Client: How does a small binder grip a surface where exposed hydrophobic side chains sit among charges and hydrogen-bonding groups? That is the problem at this site on an archaeal Mut7-C RNAse domain-containing protein.

The target is: MRFLVDGMLGGLARWLRILGQDVRYDASTKDNELLRIAHEENMVLLTRDDELYRRAIARKIPTALVLGETEEERVAQIASTFGVDLDVNMAETRCPECGSGLKETPKSDVADAVPQASLRLYDRFWKCTKQNCGKVYWVGSHWNRIRQTLEEAKKLAS

My starting 64-residue minibinder is: MKERYRKAFKRLKKRYKELGGDEKKLFEDFMDVMNPNKNDPFWPPSKERIKIMNEIIEEDEKAQ

Predicted complex (target, then binder):
Amino acid sequence: MRFLVDGMLGGLARWLRILGQDVRYDASTKDNELLRIAHEENMVLLTRDDELYRRAIARKIPTALVLGETEEERVAQIASTFGVDLDVNMAETRCPECGSGLKETPKSDVADAVPQASLRLYDRFWKCTKQNCGKVYWVGSHWNRIRQTLEEAKKLAS
Amino acid sequence: MKERYRKAFKRLKKRYKELGGDEKKLFEDFMDVMNPNKNDPFWPPSKERIKIMNEIIEEDEKAQ
């Protein structure tokens, strides 16, 4: 599933990327350009703007009007509407910042981008494959907040 | 900035030493102290913050 996300939904874009979805997001993209991109590239348009939503419907562009006020509510809506799996699989996770693929990378190759304590405590690291991004991720205690949010989203989607 | 975080690390270390906490918890809590946005679950530290964190831990280990 390929999503195009309205500039007001940057948090949702990051969550869908964590869940392995191909998500295009640029906060500066104008409404007419969003409609053009969604149509031409067969993307599902996600927006909180009722006017943009109605314009997408009129053009027969797949779309959802995102209703929730919290990130777990928003993620739950999209998962139930479009069948997005609410479990994280690091082999499929995309960079939350840029949407590019991640590659599991040897510890020795990422040492400069990771705290020394994390190198001592963890063995597995993933690096964004986009050259001008290159961010590095690992599954540490900060991922407990990610899991908690996804567990709440599962309850809401059920 | 570094000195503030050095004092925080020493307080955390003393607390975990007294309570029997493990090293993993200590370093994870120190990363939380270093996080400028505590509500951002996607936060990787900046290169500057990583450098400061590493220096504080190394200096503490050498002082022992």

Consultant: It has to cover nonpolar surface while giving partners to the polar groups it shields from water. All structures and binding effects here are computational predictions, not experimental measurements.

Client: Binder E28 hydrogen-bonds to target Y122 and touches S141, while binder D40 forms a salt bridge with target R14. What does E28D+D40N do to affinity?

Consultant: Raises it, by prediction, making this mutant the current lead. D28 hydrogen-bonds to target Y122 and to both the side chain and backbone of S141; N40 only grazes target R14 and E97. The shorter acid probably fits better, though neither change is tested alone.

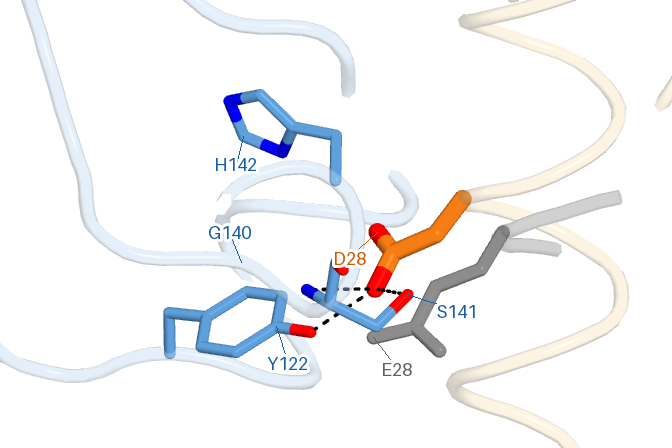
E28D beside target Y122, G140, S141 and H142, with the old side chain gray, the new one orange and target residues blue. Each close-up shows one of several predicted models, with close polar atoms joined by dashes; the text follows the consensus of the predictions, so the two can differ.

Client: From those D28 hydrogen bonds and light N40 contacts, summarise the binding consequence of D28E+N40H.

Consultant: Reduced predicted binding. H40 hydrogen-bonds to target R14 and E97, but E28 loses the bonds to target S141, and packing shifts elsewhere. The lost bonds may outweigh the new ones.

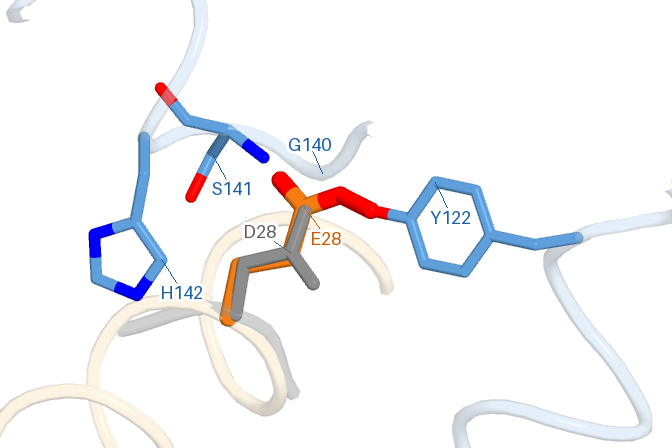
D28E beside target Y122, G140, S141 and H142.

Client: In the current lead, M31 rests against target W138 and H142. Does M31S make a weaker binder?

Consultant: Yes, weaker in the model, with no reliable placement. Serine is probably too small and polar to cover those rings.

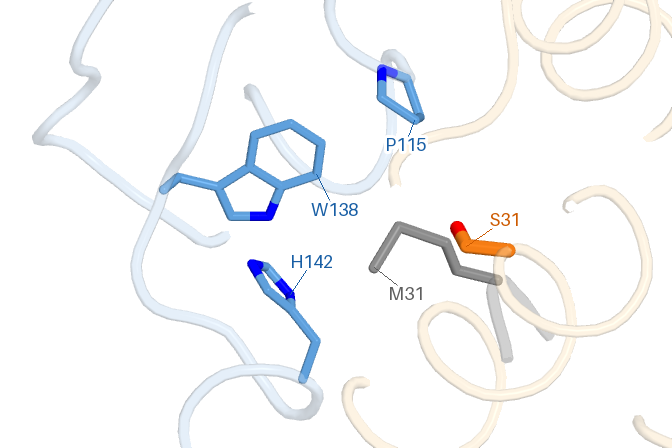
M31S with target P115, W138 and H142.

Client: Binder D22, in a loop, has no lasting target contact; D28 bonds to target Y122 and S141. Does D22S+D28E improve binding, or is it a liability?

Consultant: It's a predicted liability. E28 again lacks the S141 hydrogen bonds, and binder E23 loses its salt bridge to target R120. Two setbacks sharing D28E suggest that the extra methylene misplaces the carboxylate.

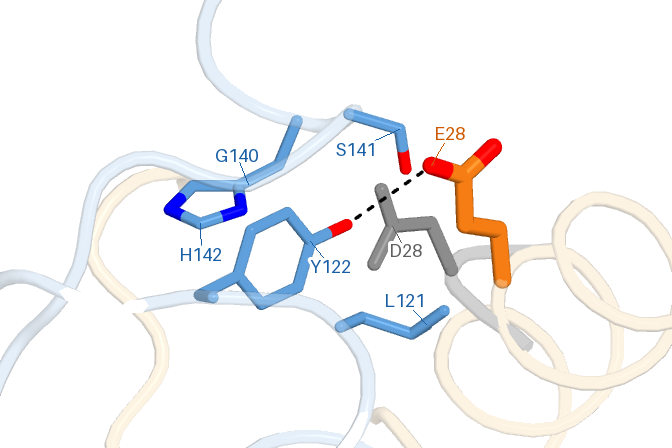
D28E near target L121, Y122 and S141.

Client: I50, on the binder's third helix, sits against target A113, V114 and P115. What does I50W do to affinity?

Consultant: Lowers it, as computed, and leaves the binding geometry uncertain. The indole may be too bulky there.

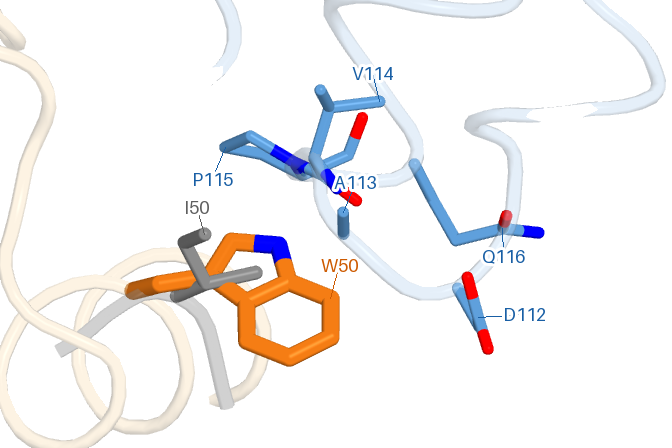
I50W along target D112 to Q116.

Client: Binder K47 brushes target D112, and binder E61 forms a salt bridge with target R120. Summarise the effect of K47N+E61Q.

Consultant: Greatly reduced predicted binding, without a trustworthy pose. Losing the salt bridge is a plausible cause, but this pair cannot separate the changes.

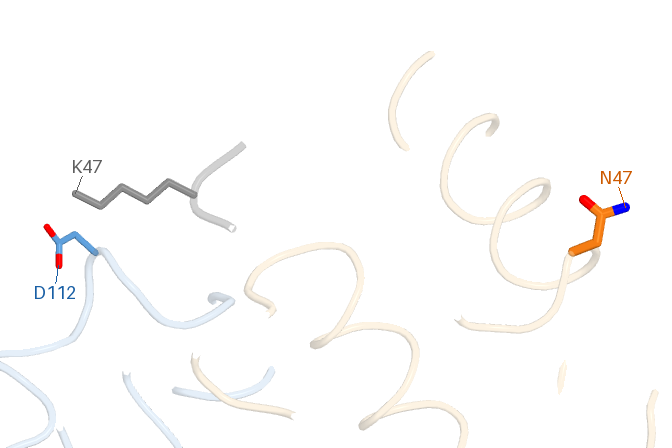
K47N near target D112, overlaid on the earlier design's pose.

Client: I50E+E61D alters the residue covering target A113 to P115 and the one pairing with target R120. Is that a weaker binder?

Consultant: Yes, predicted to be far weaker, with no dependable contacts. A charge against nonpolar surface could be costly, and the shorter acid might not reach R120.

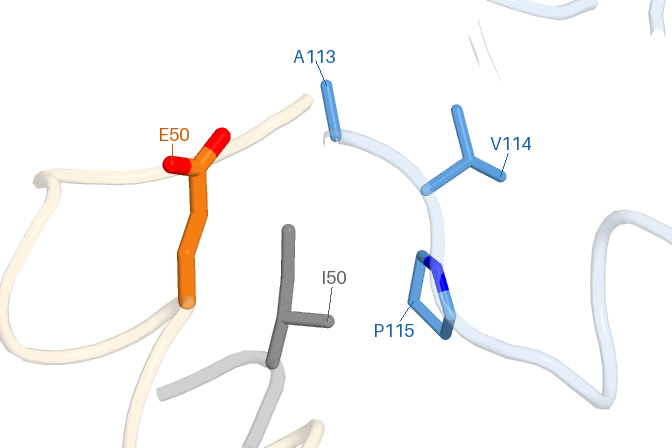
I50E with target A113, V114 and P115.

Client: At that same nonpolar patch, is I50L an improvement or a liability?

Consultant: A large liability in the model, which cannot settle on a pose. Leucine matches isoleucine in size and is similarly hydrophobic, so isoleucine's branching near the backbone probably matters.

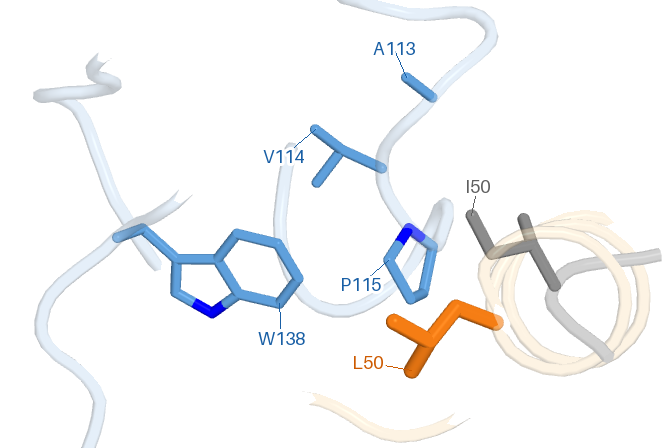
I50L overlaid on the earlier design's pose, with target A113, V114, P115 and W138.

Client: Binder N54 hydrogen-bonds to the backbone of target Q116, and binder I57 skims target A117. What does N54V+I57L do to affinity?

Consultant: Lowers predicted affinity sharply, leaving the placement unresolved. Valine's side chain cannot make that hydrogen bond, a likely cost, although I57L may contribute.

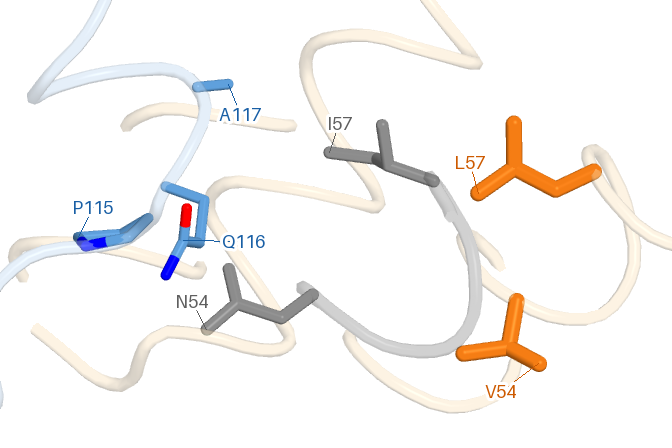
N54V+I57L overlaid on the earlier design's pose, with target P115, Q116 and A117.

Client: Back to binder E61 and its salt bridge with target R120: summarise the consequence of E61Q alone.

Consultant: Greatly reduced computed binding, with no convincing arrangement. Glutamine keeps the length but removes the charge, so the charge appears essential here. This change could by itself explain the K47N+E61Q result.

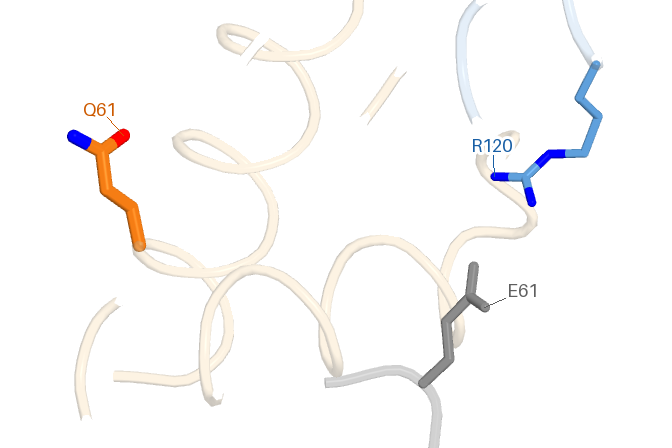
E61Q near target R120, overlaid on the earlier design's pose.

Client: Given binder D28's hydrogen bonds to target Y122 and S141, I wonder whether D28Q makes a weaker binder.

Consultant: Yes, much weaker by prediction, and its contacts are uncertain. Glutamine is longer and neutral; together with the glutamate mutants, this suggests a preference for a short acid.

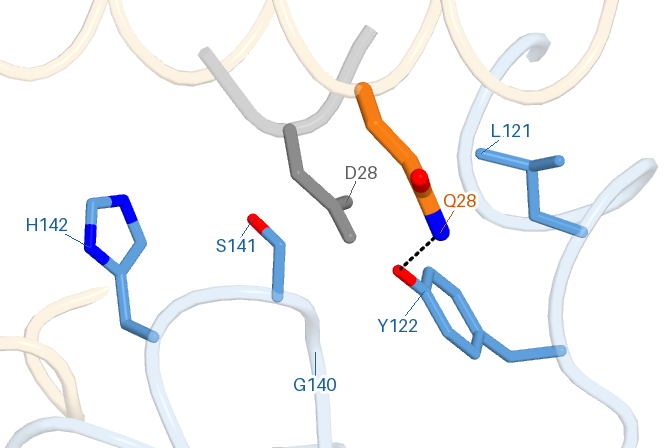
D28Q near target L121, Y122 and S141.

Client: Binder E23 pairs with target R120, while F42, in the binder's loop, nestles among target R14, W15, I18, P96 and I146. Does E23R+F42V help or hurt?

Consultant: It hurts predicted binding badly, and no clear pose emerges. Arginine could repel R120, and valine could leave the phenylalanine's pocket underfilled; either might be responsible.

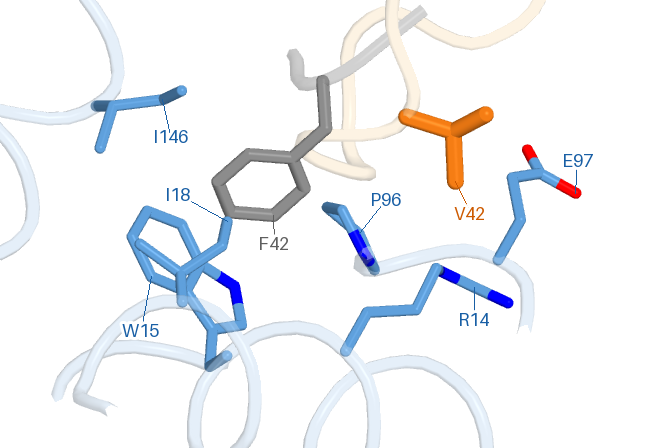
F42V among target R14, W15, I18, P96, E97 and I146.

Client: E23F also replaces that acid paired with target R120. What does it do to affinity?

Consultant: Raises predicted affinity greatly, so E23F joins the current lead. F23 lies against target A117, R120 and L121. Binder F27 gains contact with target P115 and S118, and binder K24 hydrogen-bonds to target Y122, though D28 loses its packing there. Covering nonpolar surface seems worth more than this salt bridge, perhaps because binder E61 still pairs with R120.

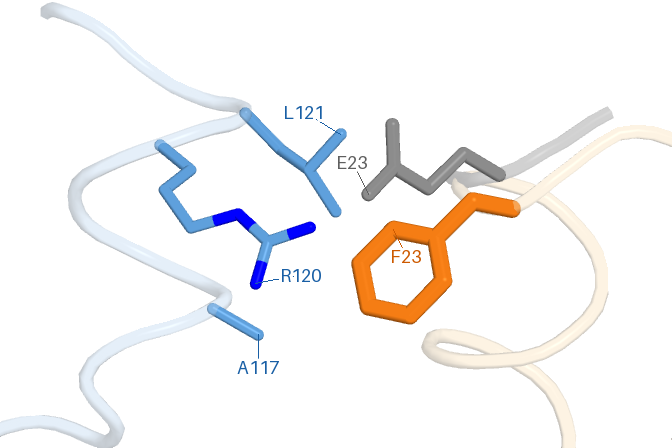
E23F with target A117, R120 and L121.

Client: P44, in the binder's loop, touches target K135 and Y137. Summarise the consequence of P44V.

Consultant: Enhanced predicted binding, and the change is carried forward. V44 touches the same residues, while binder K24 loses its hydrogen bond to target Y122 and binder P45 loses contact with target W138. These contacts don't explain the gain.

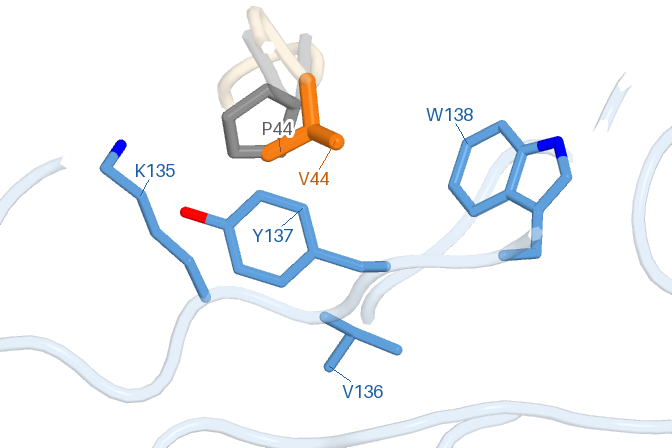
P44V along target K135 to W138.

Client: Binder K24 now leans on target L121 and Y122. Does K24R weaken binding?

Consultant: Not weaker, just about equivalent in the model, so the current lead keeps lysine. R24 retains the packing and adds hydrogen bonds to Y122 and the L121 backbone, which may merely replace bonds to water.

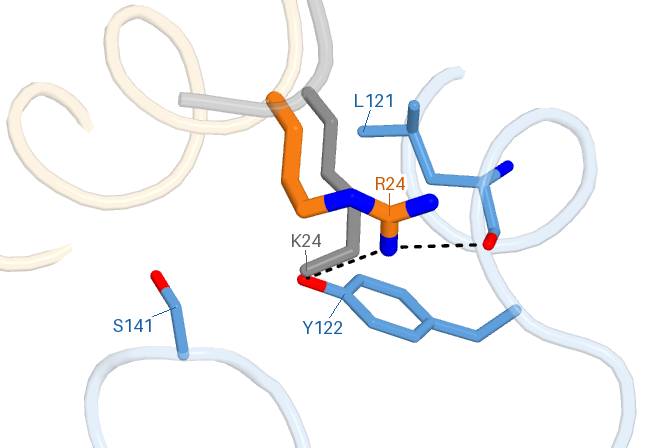
K24R with target L121, Y122 and S141.

Client: Binder F27 covers target P115, A117, S118 and L121. Does F27L improve binding, or is it a liability?

Consultant: A predicted liability. L27 no longer reaches P115, and binder F23 loses contact with target R120, although binder N54 gains packing against target Q116. The larger ring probably spans this patch better.

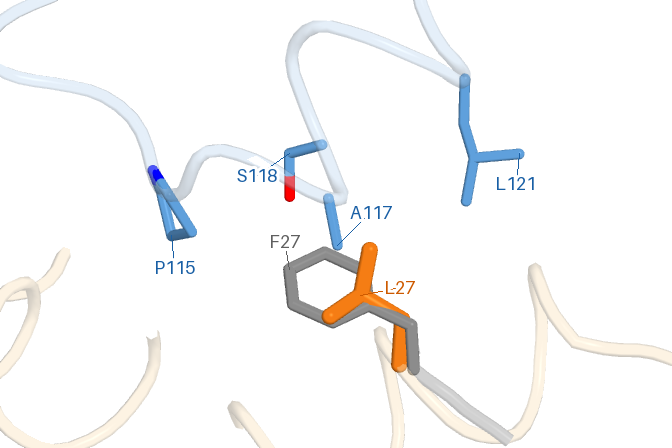
F27L with target P115, A117, S118 and L121.

Client: Binder P45 rests on target P115. What does P45T do to affinity?

Consultant: Lowers it steeply, as modelled. T45 makes no consistent target contact. Proline may both supply packing and hold the loop in shape.

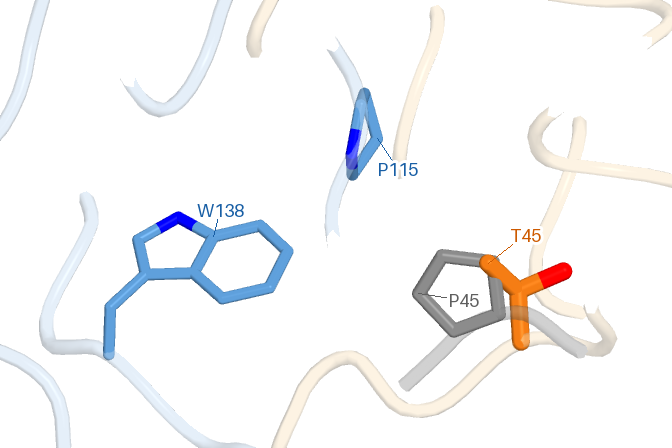
P45T with target P115 and W138.

Client: Which design is best overall?

Consultant: The one carrying E23F+E28D+D40N+P44V. It is predicted to bind far better than the start, with a confidently modelled interface.

Its sequence is: MKERYRKAFKRLKKRYKELGGDFKKLFDDFMDVMNPNKNNPFWVPSKERIKIMNEIIEEDEKAQ

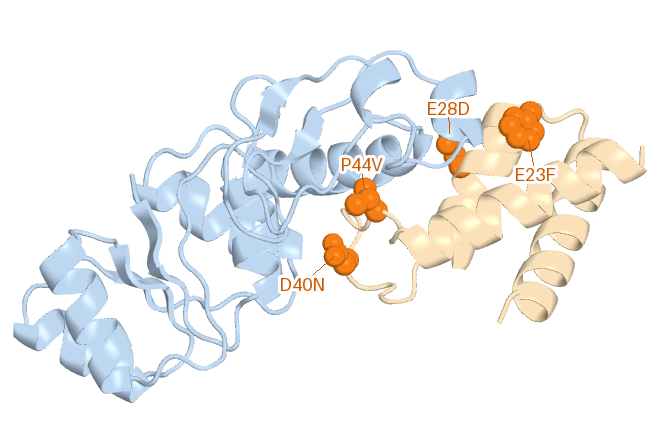
The final complex, with the target pale blue, the binder pale orange and side chains that differ from the start as orange spheres.

Client: So what does this target want from a binder?

Consultant: The predictions favor aromatic rings at binder positions 23 and 27, covering the target between P115 and L121, and isoleucine at 50 against target A113 to P115. They also favor precisely placed polar groups: a short acid at 28 for target Y122 and S141, glutamate at 61 for target R120, and probably asparagine at 54 for the target's Q116 backbone.

Methionine suits position 31, beside target W138. In the binder's loop, they favor valine at 44, proline at 45 and probably phenylalanine at 42, although 42, like 54, is never changed alone.

They argue against lengthening 28, neutralising 61, shrinking 27 or 31, and replacing the proline at 45 or the isoleucine at 50. Extra hydrogen bonds alone, as at 24, need not improve predicted binding.